Biochemist: The target is adenylyl-sulfate kinase from Klebsiella pneumoniae: MAQHDENVVWHAHPVTQQQREQHHGHRGVVLWFTGLSGSGKSTVAGALEEALHERGVSTYLLDGDNVRHGLCSDLGFSDEDRKENIRRVGEVARLMVDAGLVVLTAFISPHRAERQMVRERLGEGRFIEVFVDTPLAICEARDPKGLYKKARAGELRNFTGIDSVYEAPEKAEIHLDGEQLVTNLVHQLLDLLQQSDIIRS

The starting minibinder is: WEEFMASLSDSQQAAFRYLKQRILDEEGLDYDELMDLFANNKLSYQQISRFFRLVLEEAPNFSPKAREVLESQYDIEEDMWDQMFN

Predicted starting complex, target first:
């Protein structure tokens, strides 16, 4: 690796990302799942992580619990804090990708600008947006946590998909039909990751 | 309690005192009211979590109805985080 000024922390480390990826046998990327509440994004992300793990892929799933209890425990519900939450998750994902991990995130992340910010931070080929496209009516019929029922009753406000906007991706790398069985979606995802040379068979 | 309150700004203290008093008065806040209270007073996950932990420790001394309200407020708070992260 080319050397530059010793006084700058950006000198090449003895172990490069490429060497870590060679060690792992796969590339590091973030699979940024997005979709409405009830779309199945968390279920698909979890099932995919399990399938990847069984194939020897080094993964990490960033979810709301492991984020809010530590990384973002100083943040609250303001618009500024919501944006900062996504920024921090993106920075952690970037470091994990540099470490050679396949990182999965399953946040609703309703705004294109926030997803774009993370995409730009990760760089070309390292951010894979996975849109779990489930129609609102289906998400609402599923209502796995009862939140849609509460939103329709007026017990929640600014609920995404009801009275707050969800900005679907325009050009996600992977577009999933969220009405398909989870096992079918996981097979589809594994095939796409293999075709992209991210993982091996 | 007093150490927790001393760590807060005046507006944050007022917000948590207000919520505790509503619970003791057997009158909770709905989702929108809690969201406004938490967001407008810049209450963090850590602060809100500690508030509920401390109030739950006092809950054996509450009326049965105030304990029901406390549970409802905690459940609404969990819905708020679920909506934010899911």
């Amino acid at each position: 690796m080319a050397q530059h000024d010793e006084n700058v922390v950006w000198h090449a480390h003895p172990v490069t990302q490429q060497q870590r990826e060679q060690h792992h046998g796969h590339r590091g990327v973030v699979l940024w799942f997005t979709g409405l509440s009830g779309s199945g994004k968390s279920t698909v992300a979890g099932a995919l992580e399990e399938a990847l793990h069984e194939r020897g892929v080094s993964t990490y799933l960033l979810d709301g619990d492991n984020v809010r209890h530590g990384l973002c425990s100083d943040l609250g519900f303001s618009d500024e804090d919501r944006k900062e939450n996504i920024r921090r998750v993106g920075e952690v994902a970037r470091l994990m990708v540099d470490a050679g991990l396949v990182v999965l995130t399953a946040f609703i992340s309703p705004h294109r600008a926030e997803r774009q910010m993370v995409r730009e931070r990760l760089g070309e080929g390292r951010f894979i947006e996975v849109f779990v496209d489930t129609p609102l009516a289906i998400c609402e019929a599923r209502d796995p946590k009862g939140l849609y029922k509460k939103a329709r009753a007026g017990e929640l406000r600014n609920f995404t998909g009801i009275d707050s906007v969800y900005e679907a991706p325009e050009k996600a790398e992977i577009h999933l039909d969220g009405e398909q069985l989870v096992t079918n979606l996981v097979h589809q995802l594994l095939d796409l990751l293999q075709q992209s040379d991210i993982i091996r068979s | 309690w007093e150490e927790f309150m001393a760590s807060l700004s005046d507006s944050q203290q007022a917000a948590f005192r207000y919520l505790k008093q509503r619970i003791l008065d057997e009158e909770g806040l709905d989702y929108d009211e809690l969201m406004d209270l938490f967001a407008n007073n810049k209450l963090s996950y850590q602060q809100i979590s500690r508030f509920f932990r401390l109030v739950l420790e006092e809950a054996p001394n509450f009326s049965p109805k105030a304990r029901e309200v406390l549970e409802s407020q905690y459940d609404i708070e969990e819905d708020m985080w679920d909506q934010m992260f899911n």

Structural biologist: All structures and binding effects here are computed, not measured, and may be mistaken.

Biochemist: With E78D and W81D, how does the binder compare with the start?

Structural biologist: It probably binds worse, by prediction, so the start remains the working design. The shorter D78 loses the salt bridge to target R68. D81 still reaches R68 but gives up tryptophan's contacts with target G76 and F77.

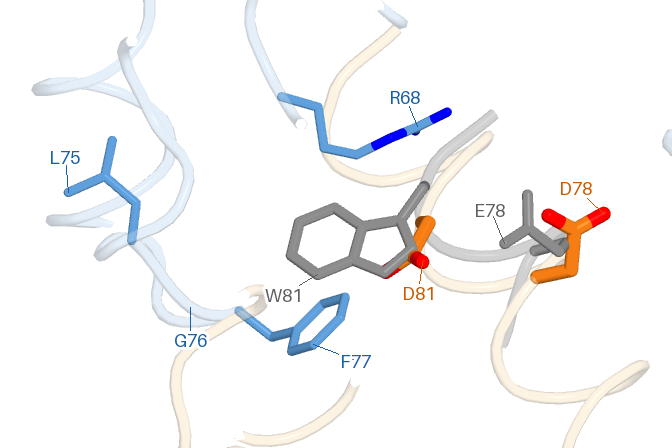
W81D and E78D near target R68 and F77, with old side chains gray, new ones orange and target residues blue. The close-ups each come from a single predicted structure, whose polar contacts are dashed; some don't hold up in repeat predictions, and the text doesn't count them.

Biochemist: What do I48W, D79Q and F85G do to complex formation?

Structural biologist: It is predicted to be disfavoured. W48 loses contact with target F77, Q79 loses the salt bridge to target K150, and glycine removes the ring lying against target G64, V67, R68, N85 and F107. Any of these could contribute.

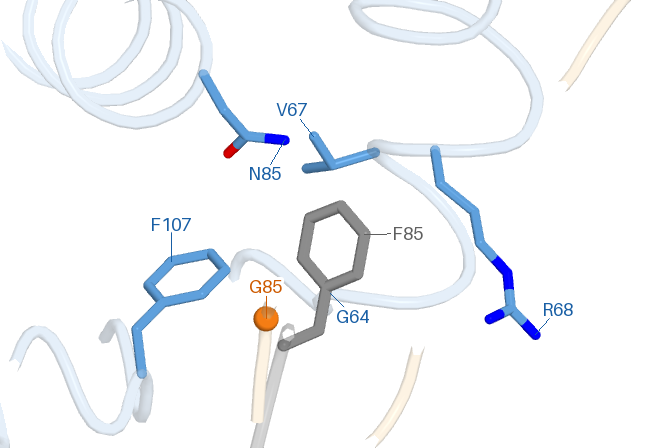
F85G beside target G64, V67, R68, N85 and F107.

Biochemist: Suppose M35K is introduced. What happens to binding?

Structural biologist: Little change is expected, and M35 stays. Lysine trades contact with target F77 for a position near the like-charged target R82. That looks unfavourable, so the contacts don't explain the tolerance.

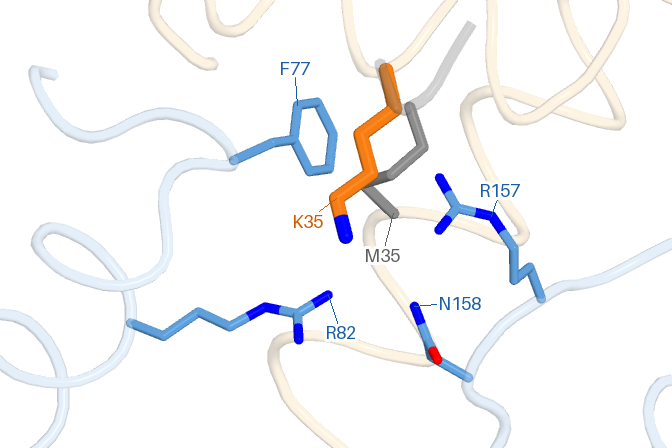
M35K near target F77, R82 and R157.

Biochemist: Do M35W and M80Y improve recognition of the target?

Structural biologist: No, predicted recognition worsens. Both rings still meet target F77, with W35 also reaching target R157 and Y80 target L156, but binder D32 loses its salt bridge to R157. Rigid rings may fit less easily than flexible methionines.

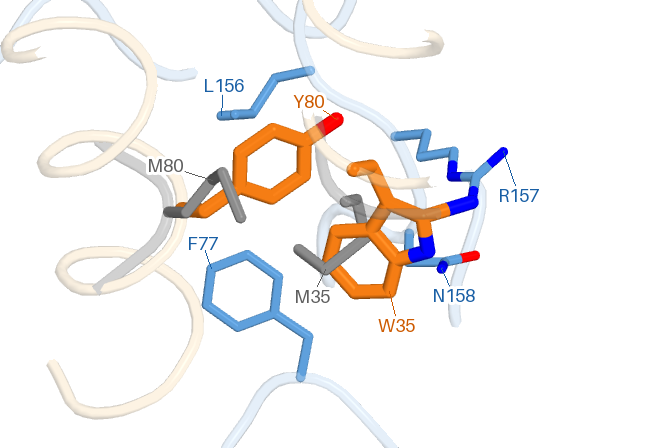
M35W and M80Y with target F77, L156 and R157.

Biochemist: How does the binder compare after I76L and E77M?

Structural biologist: It is predicted to bind far better, and becomes the working design. Neither original residue touches the target consistently. Now binder M77 rests against target F77, while L76 grazes target E155 and L156. Extra nonpolar contact may help, though neither substitution can take sole credit.

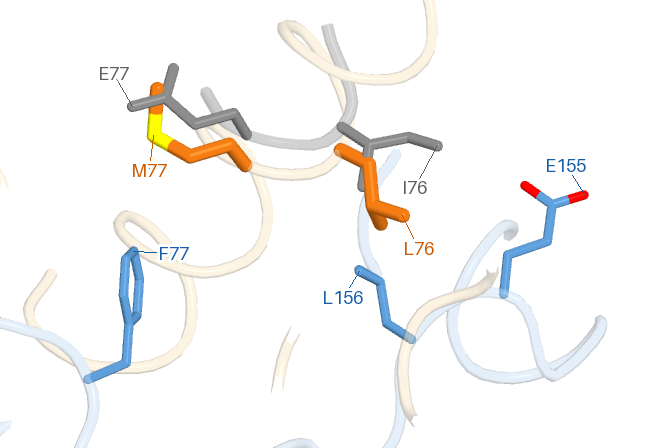
E77M and I76L with target F77, E155 and L156.

Biochemist: How do S44N and W81L affect complex formation?

Structural biologist: It is predicted to be disfavoured. N44 keeps target D74 and adds L75. L81 still meets target R68 and F77, but offers less surface than tryptophan, and binder M77 slips off F77. Looser packing is a possible cause.

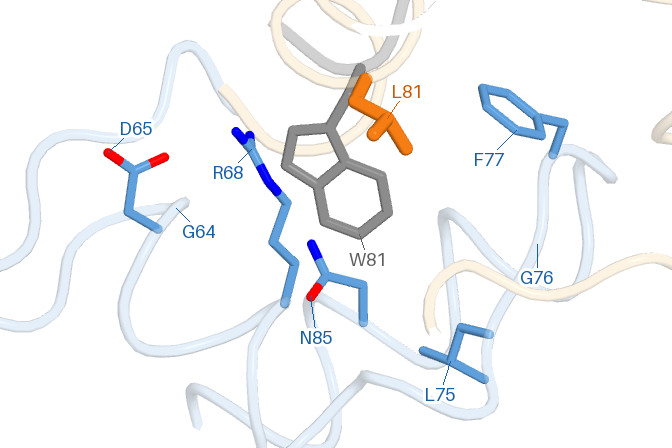
W81L among target G64, R68 and F77.

Biochemist: Suppose S44N comes with M77T and Q83E instead?

Structural biologist: Little change in binding is predicted, so they are not kept. N44 again adds target L75, and the short T77 only brushes target F77. E83 stays against target F159, moving its hydrogen bond from the backbone of target R157 to that of F159.

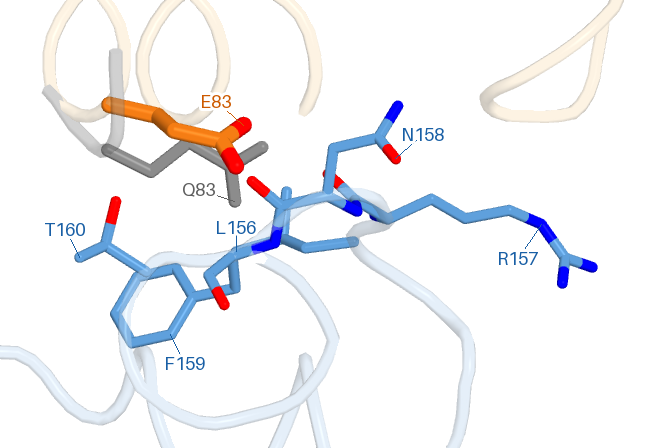
Q83E beside target R157, N158 and F159.

Biochemist: Do S7T, M77Q and E78Q improve recognition?

Structural biologist: No, modelled recognition is about the same. Binder position 7 makes no lasting contact either way, Q77 leaves target F77, and Q78 loses the salt bridge to target R68. Neither interaction seems essential in this design.

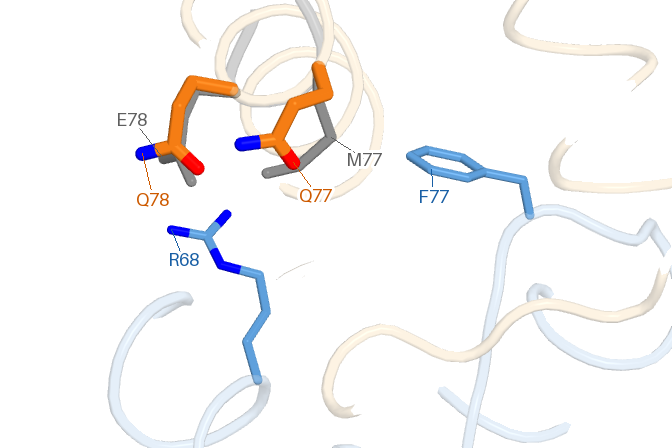
M77Q and E78Q near target R68 and F77.

Biochemist: With Y45V and Q83L, how does it compare with the working design?

Structural biologist: It is predicted to bind comparably. V45 loses target H69 but keeps the backbone hydrogen bond to target L75, which needs no ring. L83 gives up its hydrogen bond to target R157 and lies against target L156 and F159, perhaps an even exchange.

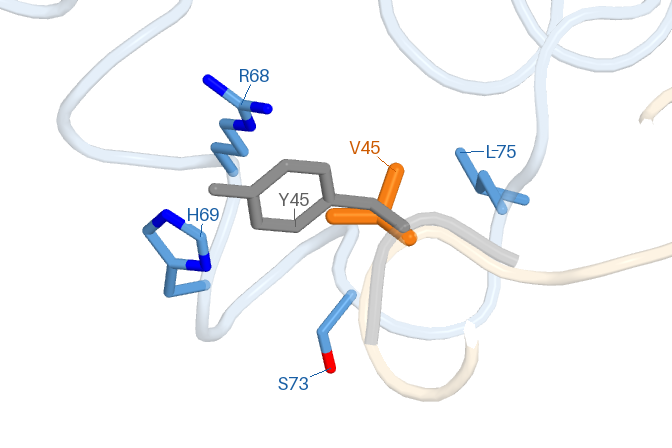
Y45V with target R68, H69, S73 and L75.

Biochemist: What do you predict for complex formation with D79A and W81I?

Structural biologist: It is predicted to be essentially unaffected. A79 loses the salt bridge to target K150 but still touches K150 and L156. I81, like tryptophan, meets target R68 and F77, so a smaller hydrophobic residue can apparently serve in this combination.

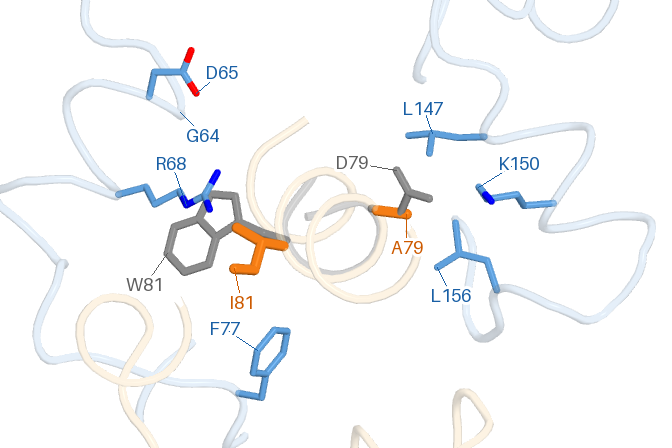
W81I and D79A with target R68, F77, K150 and L156.

Biochemist: What would happen to binding with S49T?

Structural biologist: Hardly any change is expected. Neither serine nor threonine makes lasting contact with the target from this position.

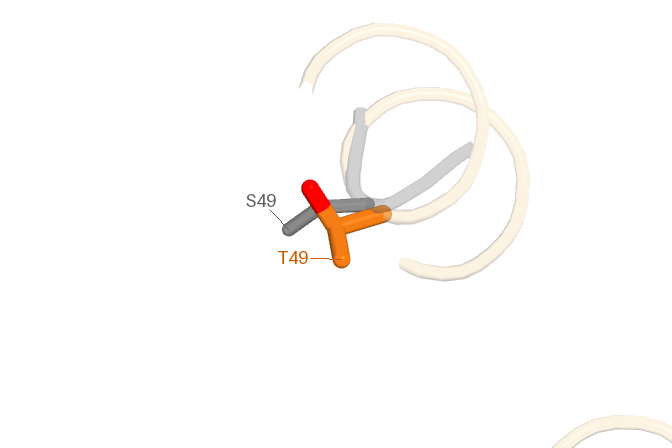
S49T, with no target residue close enough to draw.

Biochemist: Do R22Q, K42G and N86D improve recognition?

Structural biologist: No, it is predicted to worsen. Binder positions 22 and 42 have no stable target contact before or after. At the binder's end, D86 gains a salt bridge to target K145 but replaces a hydrogen bond to target D65 with neighbouring negative charges. Repulsion may outweigh the gain, though the other substitutions could act indirectly.

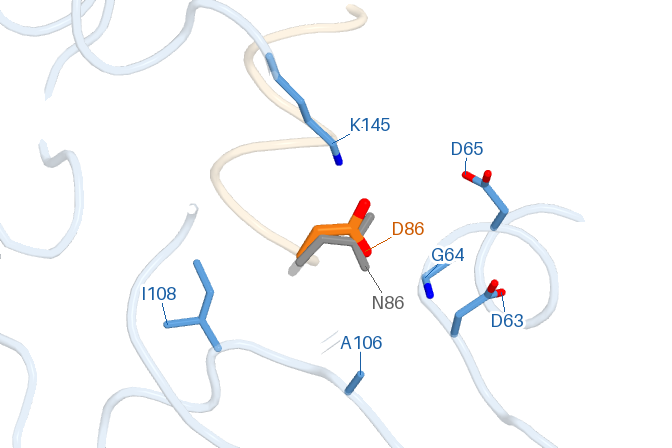
N86D near target G64, D65, I108 and K145.

Biochemist: How does the binder compare following Q46R?

Structural biologist: Computed binding is comparable. Both residues lie against target S73 and bond to it backbone to backbone, which may explain why the side chain matters little.

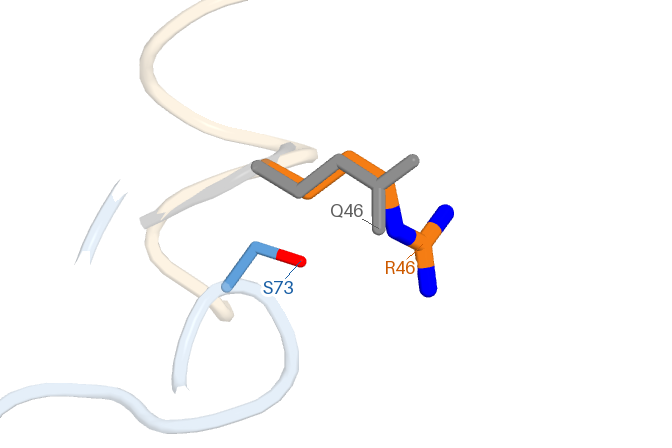
Q46R beside target S73.

Biochemist: What effect do S9T, A39V and M84E have on complex formation?

Structural biologist: It is predicted to be favoured, and all three enter the working design. E84 keeps methionine's contacts with target F77 and R82 and adds a salt bridge to R82. Where alanine only skims target S78, V39 sits against both F77 and S78. Binder position 9 stays out of contact. Charge pairing and fuller packing may both contribute.

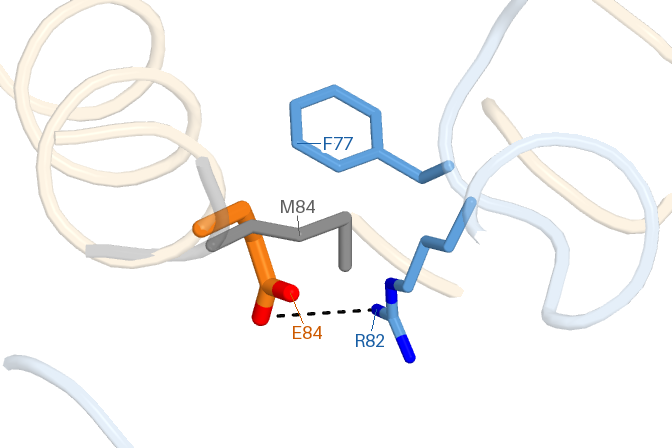
M84E with target F77 and R82.

Biochemist: Suppose M77E is introduced. What happens to binding?

Structural biologist: It is expected to improve slightly, and the substitution is kept. In the working design, binder M77 has drifted off the target, whereas glutamate forms a salt bridge with target R68. This restores the starting residue, hinting that I76L matters in the earlier gain, although the surroundings now differ.

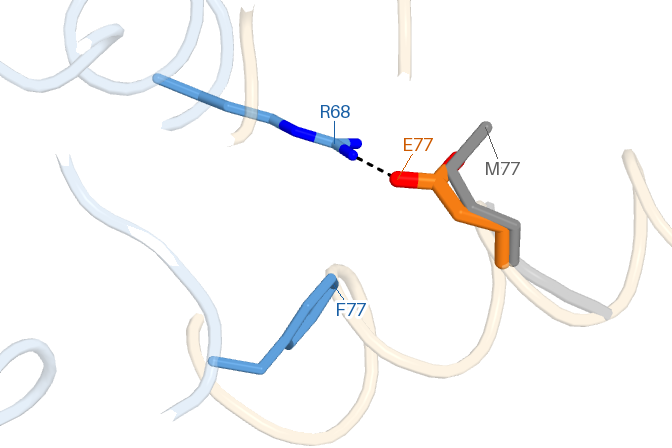
M77E near target R68 and F77.

Biochemist: Does M80Y alone improve recognition?

Structural biologist: No, predicted recognition is far worse. Both residues touch target F77, so that contact doesn't explain it. Elsewhere, binder Y31 loses its hydrogen bond to target R157, and binder Y45 loses packing against target S73 and L75. The bulkier ring may shift the interface.

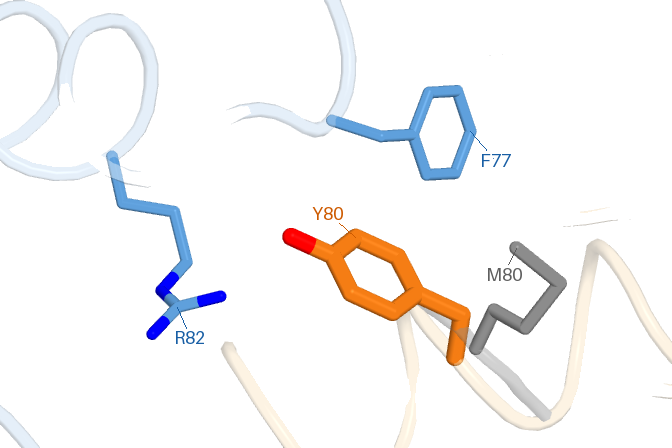
M80Y beside target F77 and R82.

Biochemist: With W81I and Q83N, how does the binder compare?

Structural biologist: It is predicted to bind slightly worse. I81 keeps target R68 and F77 but loses G64, and N83 bonds to the backbone of target N158 instead of R157. Binder E77 and E78 both lose their salt bridges to R68, which may account for the small cost.

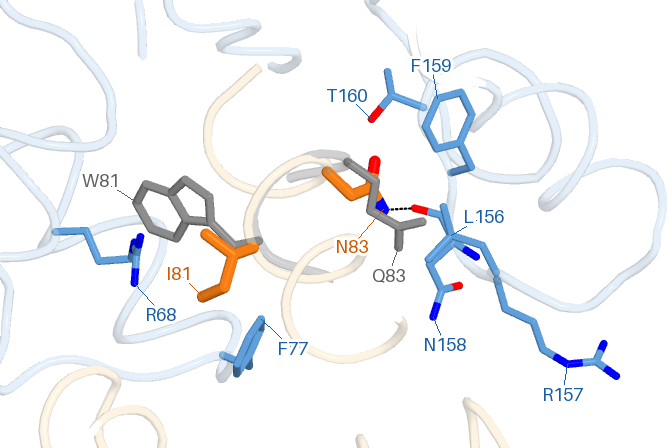
Q83N and W81I with target R68, F77, N158 and F159.

Biochemist: Which design is best overall?

Structural biologist: The one carrying S9T, A39V, I76L and M84E, with binder position 77 back at glutamate. It is predicted to bind far better than the start, with a confidently modelled interface: WEEFMASLTDSQQAAFRYLKQRILDEEGLDYDELMDLFVNNKLSYQQISRFFRLVLEEAPNFSPKAREVLESQYDLEEDMWDQEFN

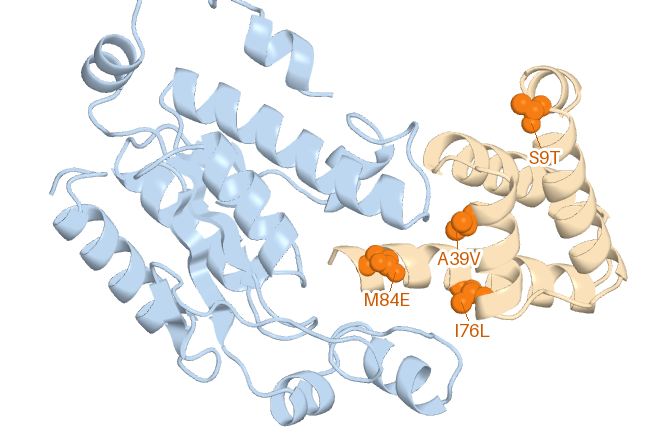
The final complex, with the target pale blue, the binder pale orange and side chains that differ from the start as orange spheres.

Biochemist: What does this target want from a binder?

Structural biologist: The predictions favour hydrophobic side chains around target F77, supplied by binder M35, F38, V39, I48, M80 and W81. Methionine is strongly preferred to tyrosine at 80, while 35 tolerates lysine. Tryptophan is the safest choice at 81, though isoleucine passes in one combination. Leucine at 76 accompanies the largest gain.

Around this patch, they favour acidic residues facing the target's basic ones: binder E84 with target R82, E77 and E78 with R68, D32 with R157, D79 with K150, and D82 with K145. Not every pair is needed, since designs lacking the charge at 78 or 79 can hold level. Binder positions 45 and 46 bond through their backbones and accept other side chains, and 83 can meet target F159 with a polar or nonpolar residue.

The clearest thing to avoid is tyrosine at binder position 80. The predictions also lean against aspartate at 81, tryptophan at 48, removing the ring at 85, and an acid at 86 beside target D65, though each of those appears only alongside other substitutions.